The target is a bacterial cyanovirin-N domain-containing protein, with the sequence: MKRNCWLLICVCALLASSAFGQDKCSVRTTHARYGTTCQGFVSTGAGQPLAPFTLLGTCTGDASGFFTCQGTQSFGGFVVPAVDAGQSTVNPDCTGQITYNQGTPSELDINFLVLNDGKELRGMLQNSGSAVQCDLIRMDKDPN

The starting binder is a nanobody (VHH), with the sequence: EVQLVESGGGLVQAGGSLRLSCVASGITIKNDLMAWYRQPPGNERDWVATIVGDYINYADSVKGRFTVSRDNAKNTLYLQMNSLEPEDTATYYCWDDQYQIWGQGTLVTVSS

Backbone model:
Amino acid sequence: MKRNCWLLICVCALLASSAFGQDKCSVRTTHARYGTTCQGFVSTGAGQPLAPFTLLGTCTGDASGFFTCQGTQSFGGFVVPAVDAGQSTVNPDCTGQITYNQGTPSELDINFLVLNDGKELRGMLQNSGSAVQCDLIRMDKDPN
Amino acid sequence: EVQLVESGGGLVQAGGSLRLSCVASGITIKNDLMAWYRQPPGNERDWVATIVGDYINYADSVKGRFTVSRDNAKNTLYLQMNSLEPEDTATYYCWDDQYQIWGQGTLVTVSS
Repeated sequence: MKRNCWLLICVCALLASSAFGQDKCSVRTTHARYGTTCQGFVSTGAGQPLAPFTLLGTCTGDASGFFTCQGTQSFGGFVVPAVDAGQSTVNPDCTGQITYNQGTPSELDINFLVLNDGKELRGMLQNSGSAVQCDLIRMDKDPN
Repeated sequence: EVQLVESGGGLVQAGGSLRLSCVASGITIKNDLMAWYRQPPGNERDWVATIVGDYINYADSVKGRFTVSRDNAKNTLYLQMNSLEPEDTATYYCWDDQYQIWGQGTLVTVSS
């Protein structure tokens, strides 16, 4: 009798999907210019000790979710320019991920949350041997 | 034009020394995060060393044998390689993080 097991599974799935409101985010939600800070610890080489890290800059997300960022970063107190660009994905539940500078030594993998309808992004570096958090606060007004 | 040009590679006997240069043109590399990589024949590029300002890290395989330095007046990054081993045979590349560019590479061959 196929109906009993199938019916219970369908009812639970339907109730789960209909009972929870979901935030609706996409790469358009992050179409803005952001003031960006990062802080934490990074390694500048595989298996090497972590150094203190900070970053201050701006990032612009376009309508397709491509981000360009520029500013300054500090490695153990040595401040140098920072330039990063990469493609993001954003899920309807307002989680996202971005890879900056893919395929280069400067590649950064970040998981992030889209908060307050894109007015704030919070991210964490996923690269092995890192412990860095980033905050992005929308700087511009609605582009329209 | 922005570019990095490595030089100083060549054939050397095991136990010998070489100094590689990475000369930047069209940019100023003062304090930039820069790195040396090497690609052994038929293999992937391996990290060798990183410099940012005065902060320098080395891969374990080269610690105590290789030294990175930077001459801002000459806009040049150096890699001093001492006590060379056959396993150090590779094409050596420099990388600049700010401009995200590679040099063309310089070949080092260490004979036994």

Residues are numbered sequentially along each chain, not by an antibody scheme. All complexes described here are models, and the binding outcomes are predicted from them rather than measured.

The site combines strands and loops. On the strands, target F75, F78, V80 and P81 form a hydrophobic surface that meets binder L33, V52, D54, Y55 and Q98. The loop carrying target T44, G45 and Q48 faces binder T50, N57 and Y58 in CDR2 and the framework residues W47 and K63. In CDR3, binder D97 and Q100 reach polar groups on target Q73, V83, N101 and S106, while binder Y37, W95 and W102 lie against target P105. The starting nanobody is the first working design, and each new design is made from the working design and compared with it.

The first design, G53A in CDR2, is predicted to bind worse. Glycine only grazes target F78, whereas alanine packs against the ring, but neighboring binder D54 loses its own contact with that ring. The added methyl group may shift the loop unfavorably. Glycine stays.

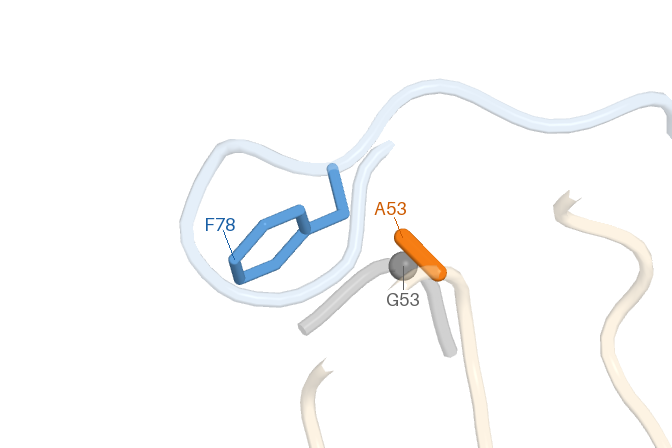
G53A beside target F78, with the old side chain in gray, the new one in orange and target residues in blue. Here and below, any dashes link polar atoms that lie close in one sampled model; the text follows the consensus of the predictions, so the two can differ.

With G53H, computed binding is about the same. Histidine rests on target F78 and hydrogen-bonds to the backbone of target V79. Binder V52 trades target F75 for F78, and binder T50 loses its hold on target T44. Position 53 can therefore accept a large side chain, but gains and losses appear to cancel, and the mutation is not kept.

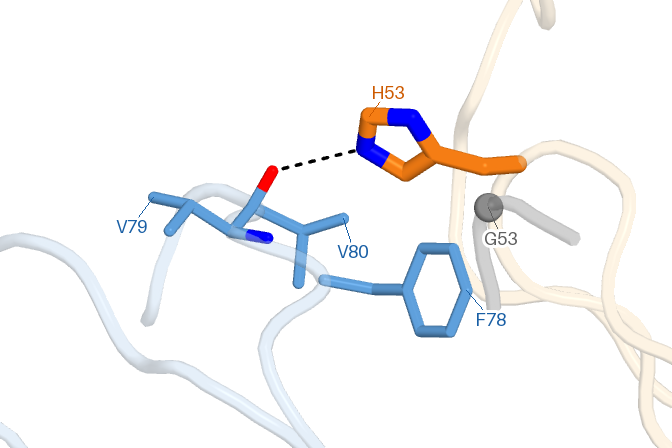
G53H with target F78, V79 and V80.

D97R, in CDR3, is predicted to destabilize the complex greatly. The aspartate hydrogen-bonds to target Q73 and S106; with arginine, the binder cannot be placed reliably on the target. A plausible reading is that a long, positive hydrogen-bond donor cannot replace a short, negative acceptor among these polar groups.

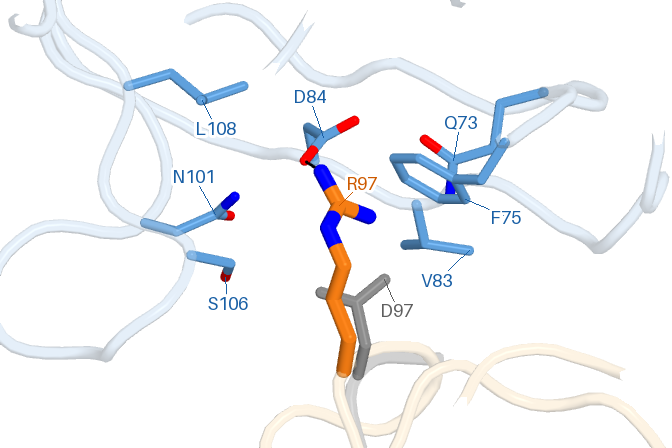
D97R among target residues including Q73, F75, N101 and S106.

T50V, in CDR2, sends computed binding sharply down. Threonine packs against target T44 and hydrogen-bonds to its backbone. Valine has nearly the same shape but no hydroxyl, which suggests that the hydrogen bond matters, although the modeled complex is too uncertain to show what valine touches.

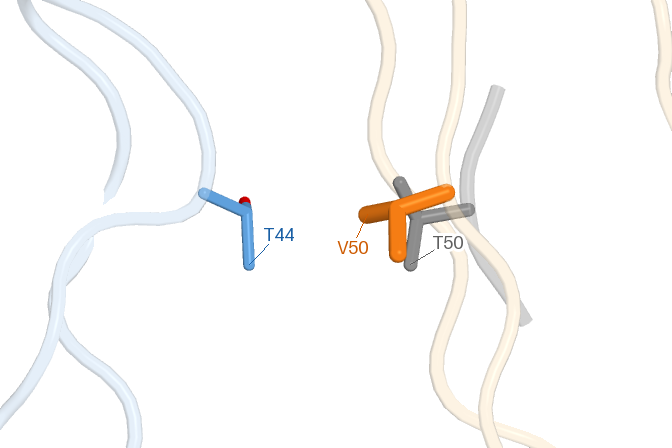
T50V next to target T44.

The D97L design is predicted to bind far more weakly. Leucine cannot make the aspartate's hydrogen bonds to target Q73 and S106, and no trustworthy binding arrangement emerges. Since both a positive and a nonpolar replacement fare badly, loss of the carboxylate is the likely common cause. The working design is still the starting nanobody.

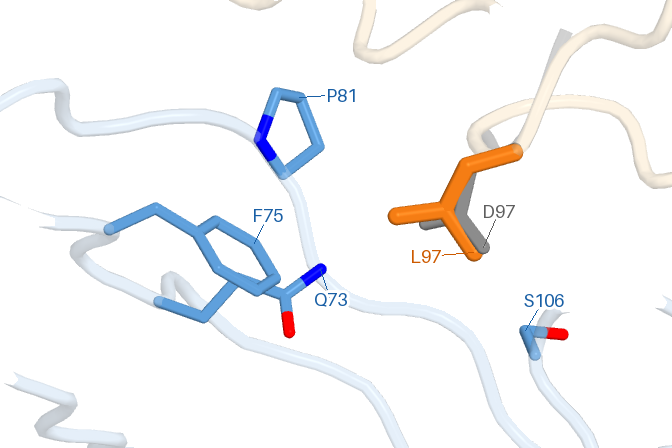
D97L with target Q73, F75, P81 and S106.

Q100K, in CDR3, is predicted to bind far more tightly. Glutamine hydrogen-bonds to target N101 and to the backbone of target V83. Lysine gives up the bond to N101 but still packs against it, keeps the backbone bond, and adds contact with target S106 and a salt bridge to target D84. The charge pair probably drives the gain, with the flexible methylene chain lying along the surface to deliver the amino group. This becomes the working design.

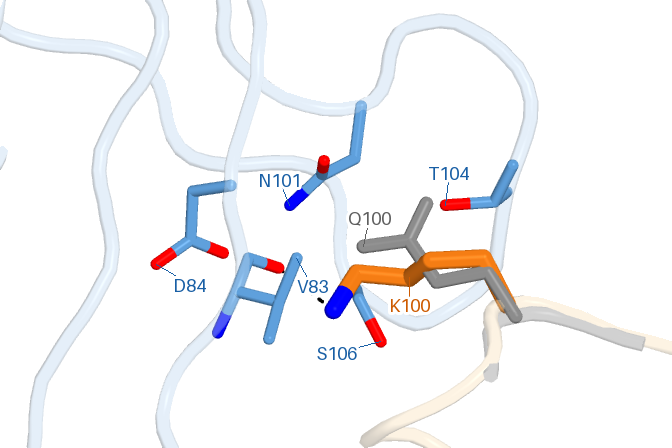
Q100K with target V83, D84, N101, T104 and S106.

When T50S is added, computed binding goes down. Serine retains a hydroxyl, yet it makes no lasting contact with target T44 or any other target residue, and binder D97 loses its hydrogen bond to target Q73. Taken with T50V, this suggests that threonine needs both of its branches: the hydroxyl to bond, and the methyl to pack and orient it.

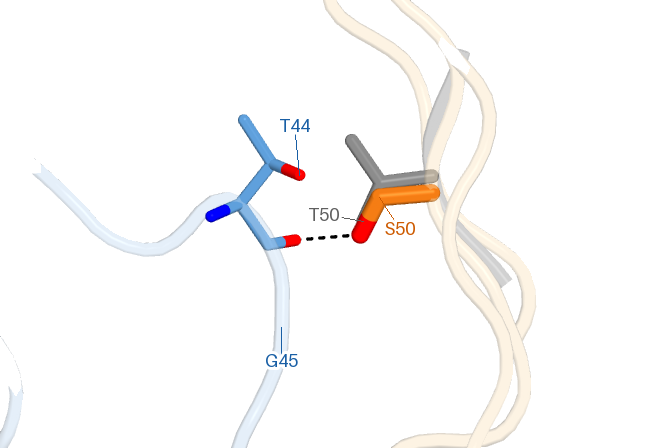
T50S beside target T44 and G45.

D54N+K100R, spanning CDR2 and CDR3, is predicted to bind much worse. In the working design, D54 touches target F78 and K100 pairs with target D84; the new design has no dependable modeled interface. Arginine preserves the positive charge but changes its reach and shape, while asparagine removes a negative charge. Either mutation, or both, could be responsible, and neither is kept.

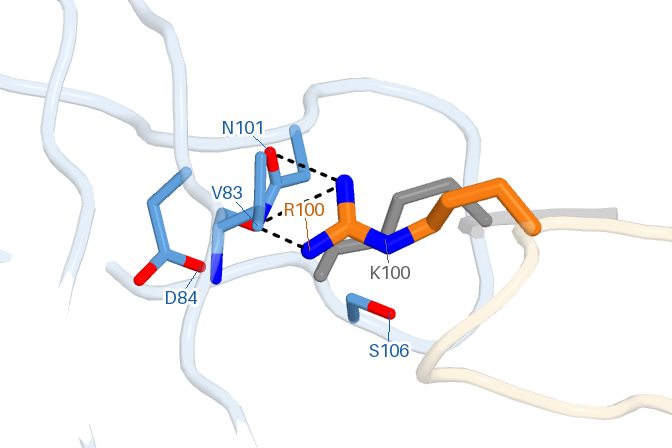
K100R with target V83, D84, N101 and S106.

With K100L, computed binding drops steeply. Leucine still packs against target N101 but forms neither the salt bridge to target D84 nor the bond to the backbone of target V83. Binder Y55 also loses target A51, and binder D97 loses its bond to target Q73. Nonpolar packing alone appears to be a poor substitute for lysine's charged tip.

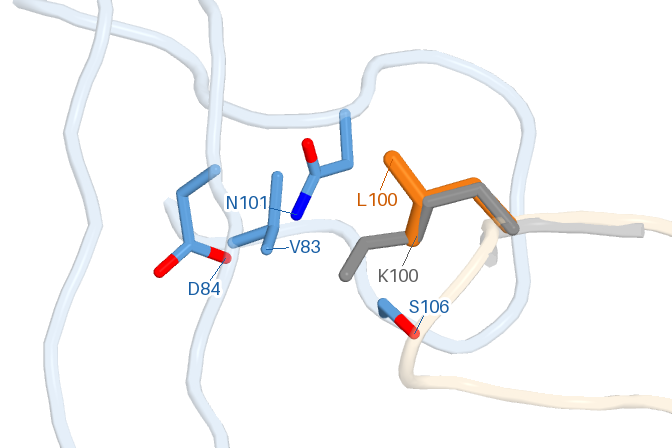
K100L with target V83, D84, N101 and S106.

The CDR2 pair T50H+Y58Q is predicted to destabilize the complex severely. Neither new residue holds a steady contact, so the hydrogen bonds from these positions to target T44 and Q48 disappear. Binder W47 and K63 also release target Q48, and binder D97 releases target Q73, although binder N57 gains packing on target T44. Histidine may fit poorly where threonine sat, but its effect cannot be separated from that of Y58Q.

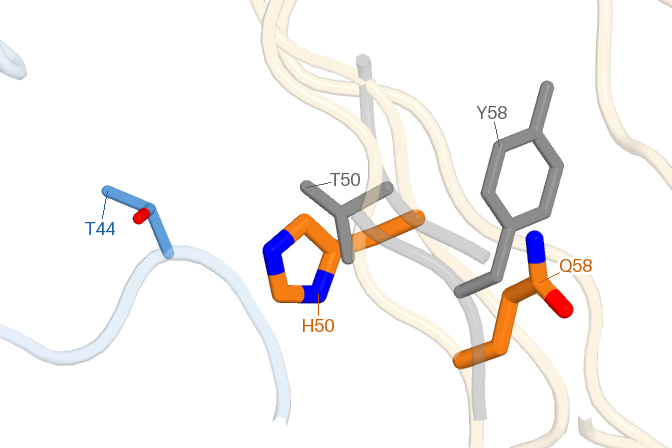
T50H+Y58Q with target T44.

D32Y+Y55L, in CDR1 and CDR2, leaves computed binding essentially unchanged. Tyrosine at 32 packs against target V80 and P81, which the aspartate only brushes. Leucine at 55 keeps target F78 and gains F75 but gives up T44 and A51, and the bond from binder D97 to target Q73 is lost. The new hydrophobic contacts may simply offset the losses, and the working design continues with Q100K alone.

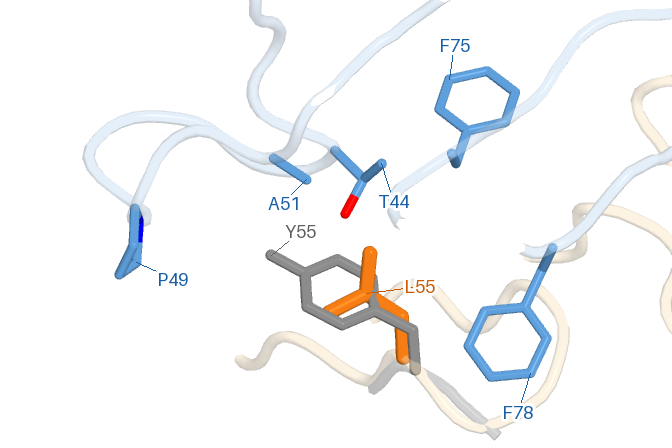
Y55L with target T44, P49, A51, F75 and F78.

V52I, in CDR2, is predicted to bind about as well as the working design. Isoleucine retains valine's contacts with target F75 and V80 and extends to target T44. Meanwhile, binder T50, D54 and Y55 lose packing on target T44, F78 and A51, respectively. The extra carbon seems to redistribute packing without improving it, and valine remains.

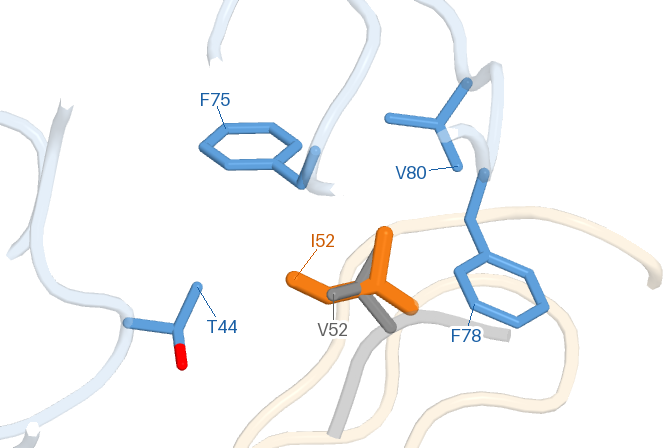
V52I with target T44, F75, F78 and V80.

N31D+D32T, in CDR1, makes no appreciable difference to computed binding. Before and after, these positions have only glancing contact with the surface around target V80 and P81. Moving a negative charge by one residue probably matters little at this edge of the interface. The pair is not carried forward.

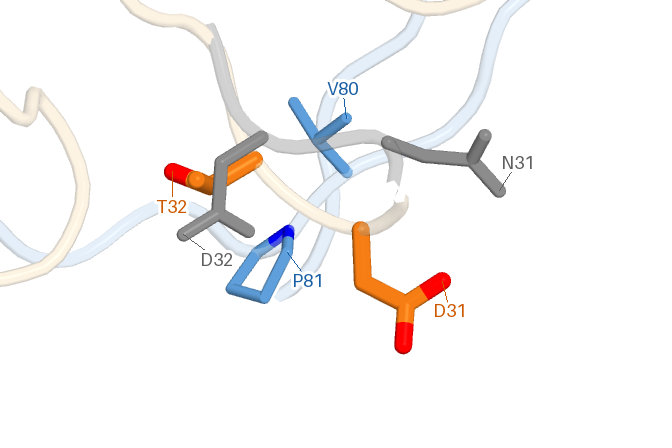
N31D+D32T near target V80 and P81.

The CDR2 design V52I+N57L is predicted to bind more weakly. Asparagine at 57 hydrogen-bonds to target T44 and touches target Q48, whereas leucine only packs on T44. Isoleucine at 52 trades target V80 for T44, and binder T50 and Y55 lose their contacts with that threonine. Because V52I alone is neutral, the cost probably comes from N57L or from the combination, which replaces hydrogen bonds around target T44 with nonpolar contact.

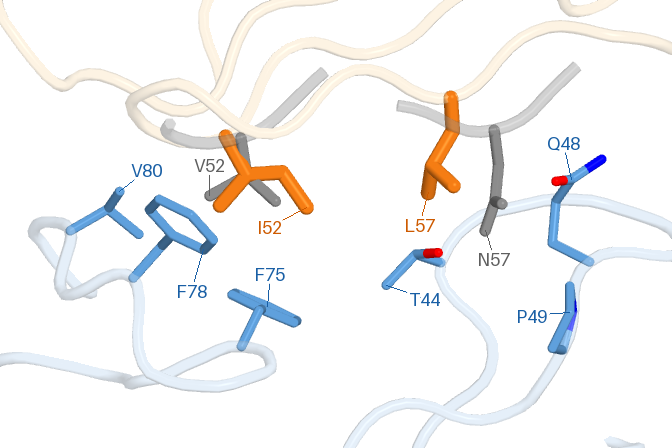
V52I+N57L among target residues including T44, Q48, F75 and V80.

With D32E+Y55I, in CDR1 and CDR2, computed binding goes up. Glutamate at 32 only skims target V80, much as the aspartate skims V80 and P81. Isoleucine at 55 keeps the tyrosine's contact with target F78 but loses target T44 and A51. These contacts do not explain the gain, and neither mutation is tested alone. Both join the working design.

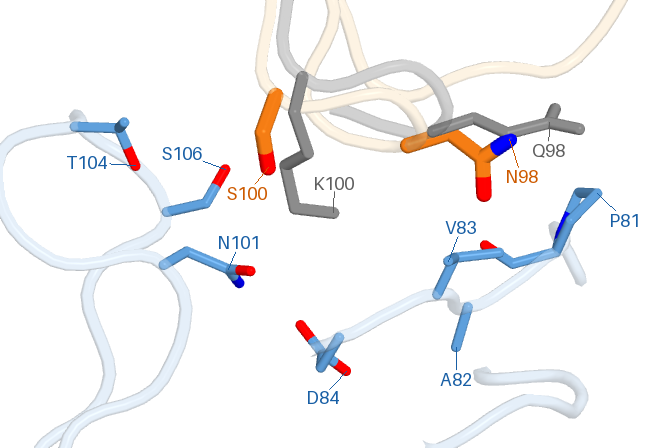
Y55I among target residues including T44, A51, F75 and F78.

The best design overall is D32E+Y55I+Q100K, which has a confidently modeled interface and is predicted to bind far better than the starting nanobody. Its sequence is: EVQLVESGGGLVQAGGSLRLSCVASGITIKNELMAWYRQPPGNERDWVATIVGDIINYADSVKGRFTVSRDNAKNTLYLQMNSLEPEDTATYYCWDDQYKIWGQGTLVTVSS

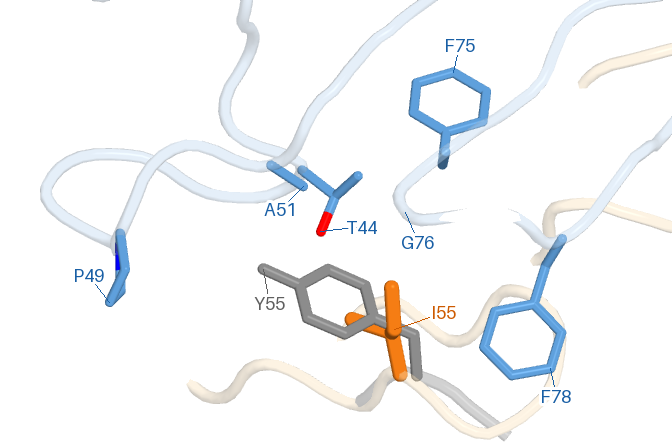

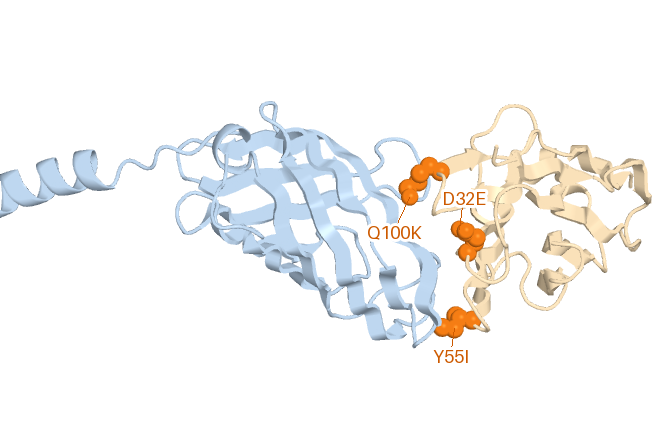

The whole final complex, with the target in pale blue, the binder in pale orange and the side chains that differ from the start as orange spheres.

Against this target, the predictions favor well-matched polar side chains around a hydrophobic patch. The clearest preference is for lysine at binder position 100, where it reaches target D84 and the backbone of target V83. They also favor aspartate at 97 for target Q73 and S106, threonine at 50 for target T44 and, less certainly, asparagine at 57.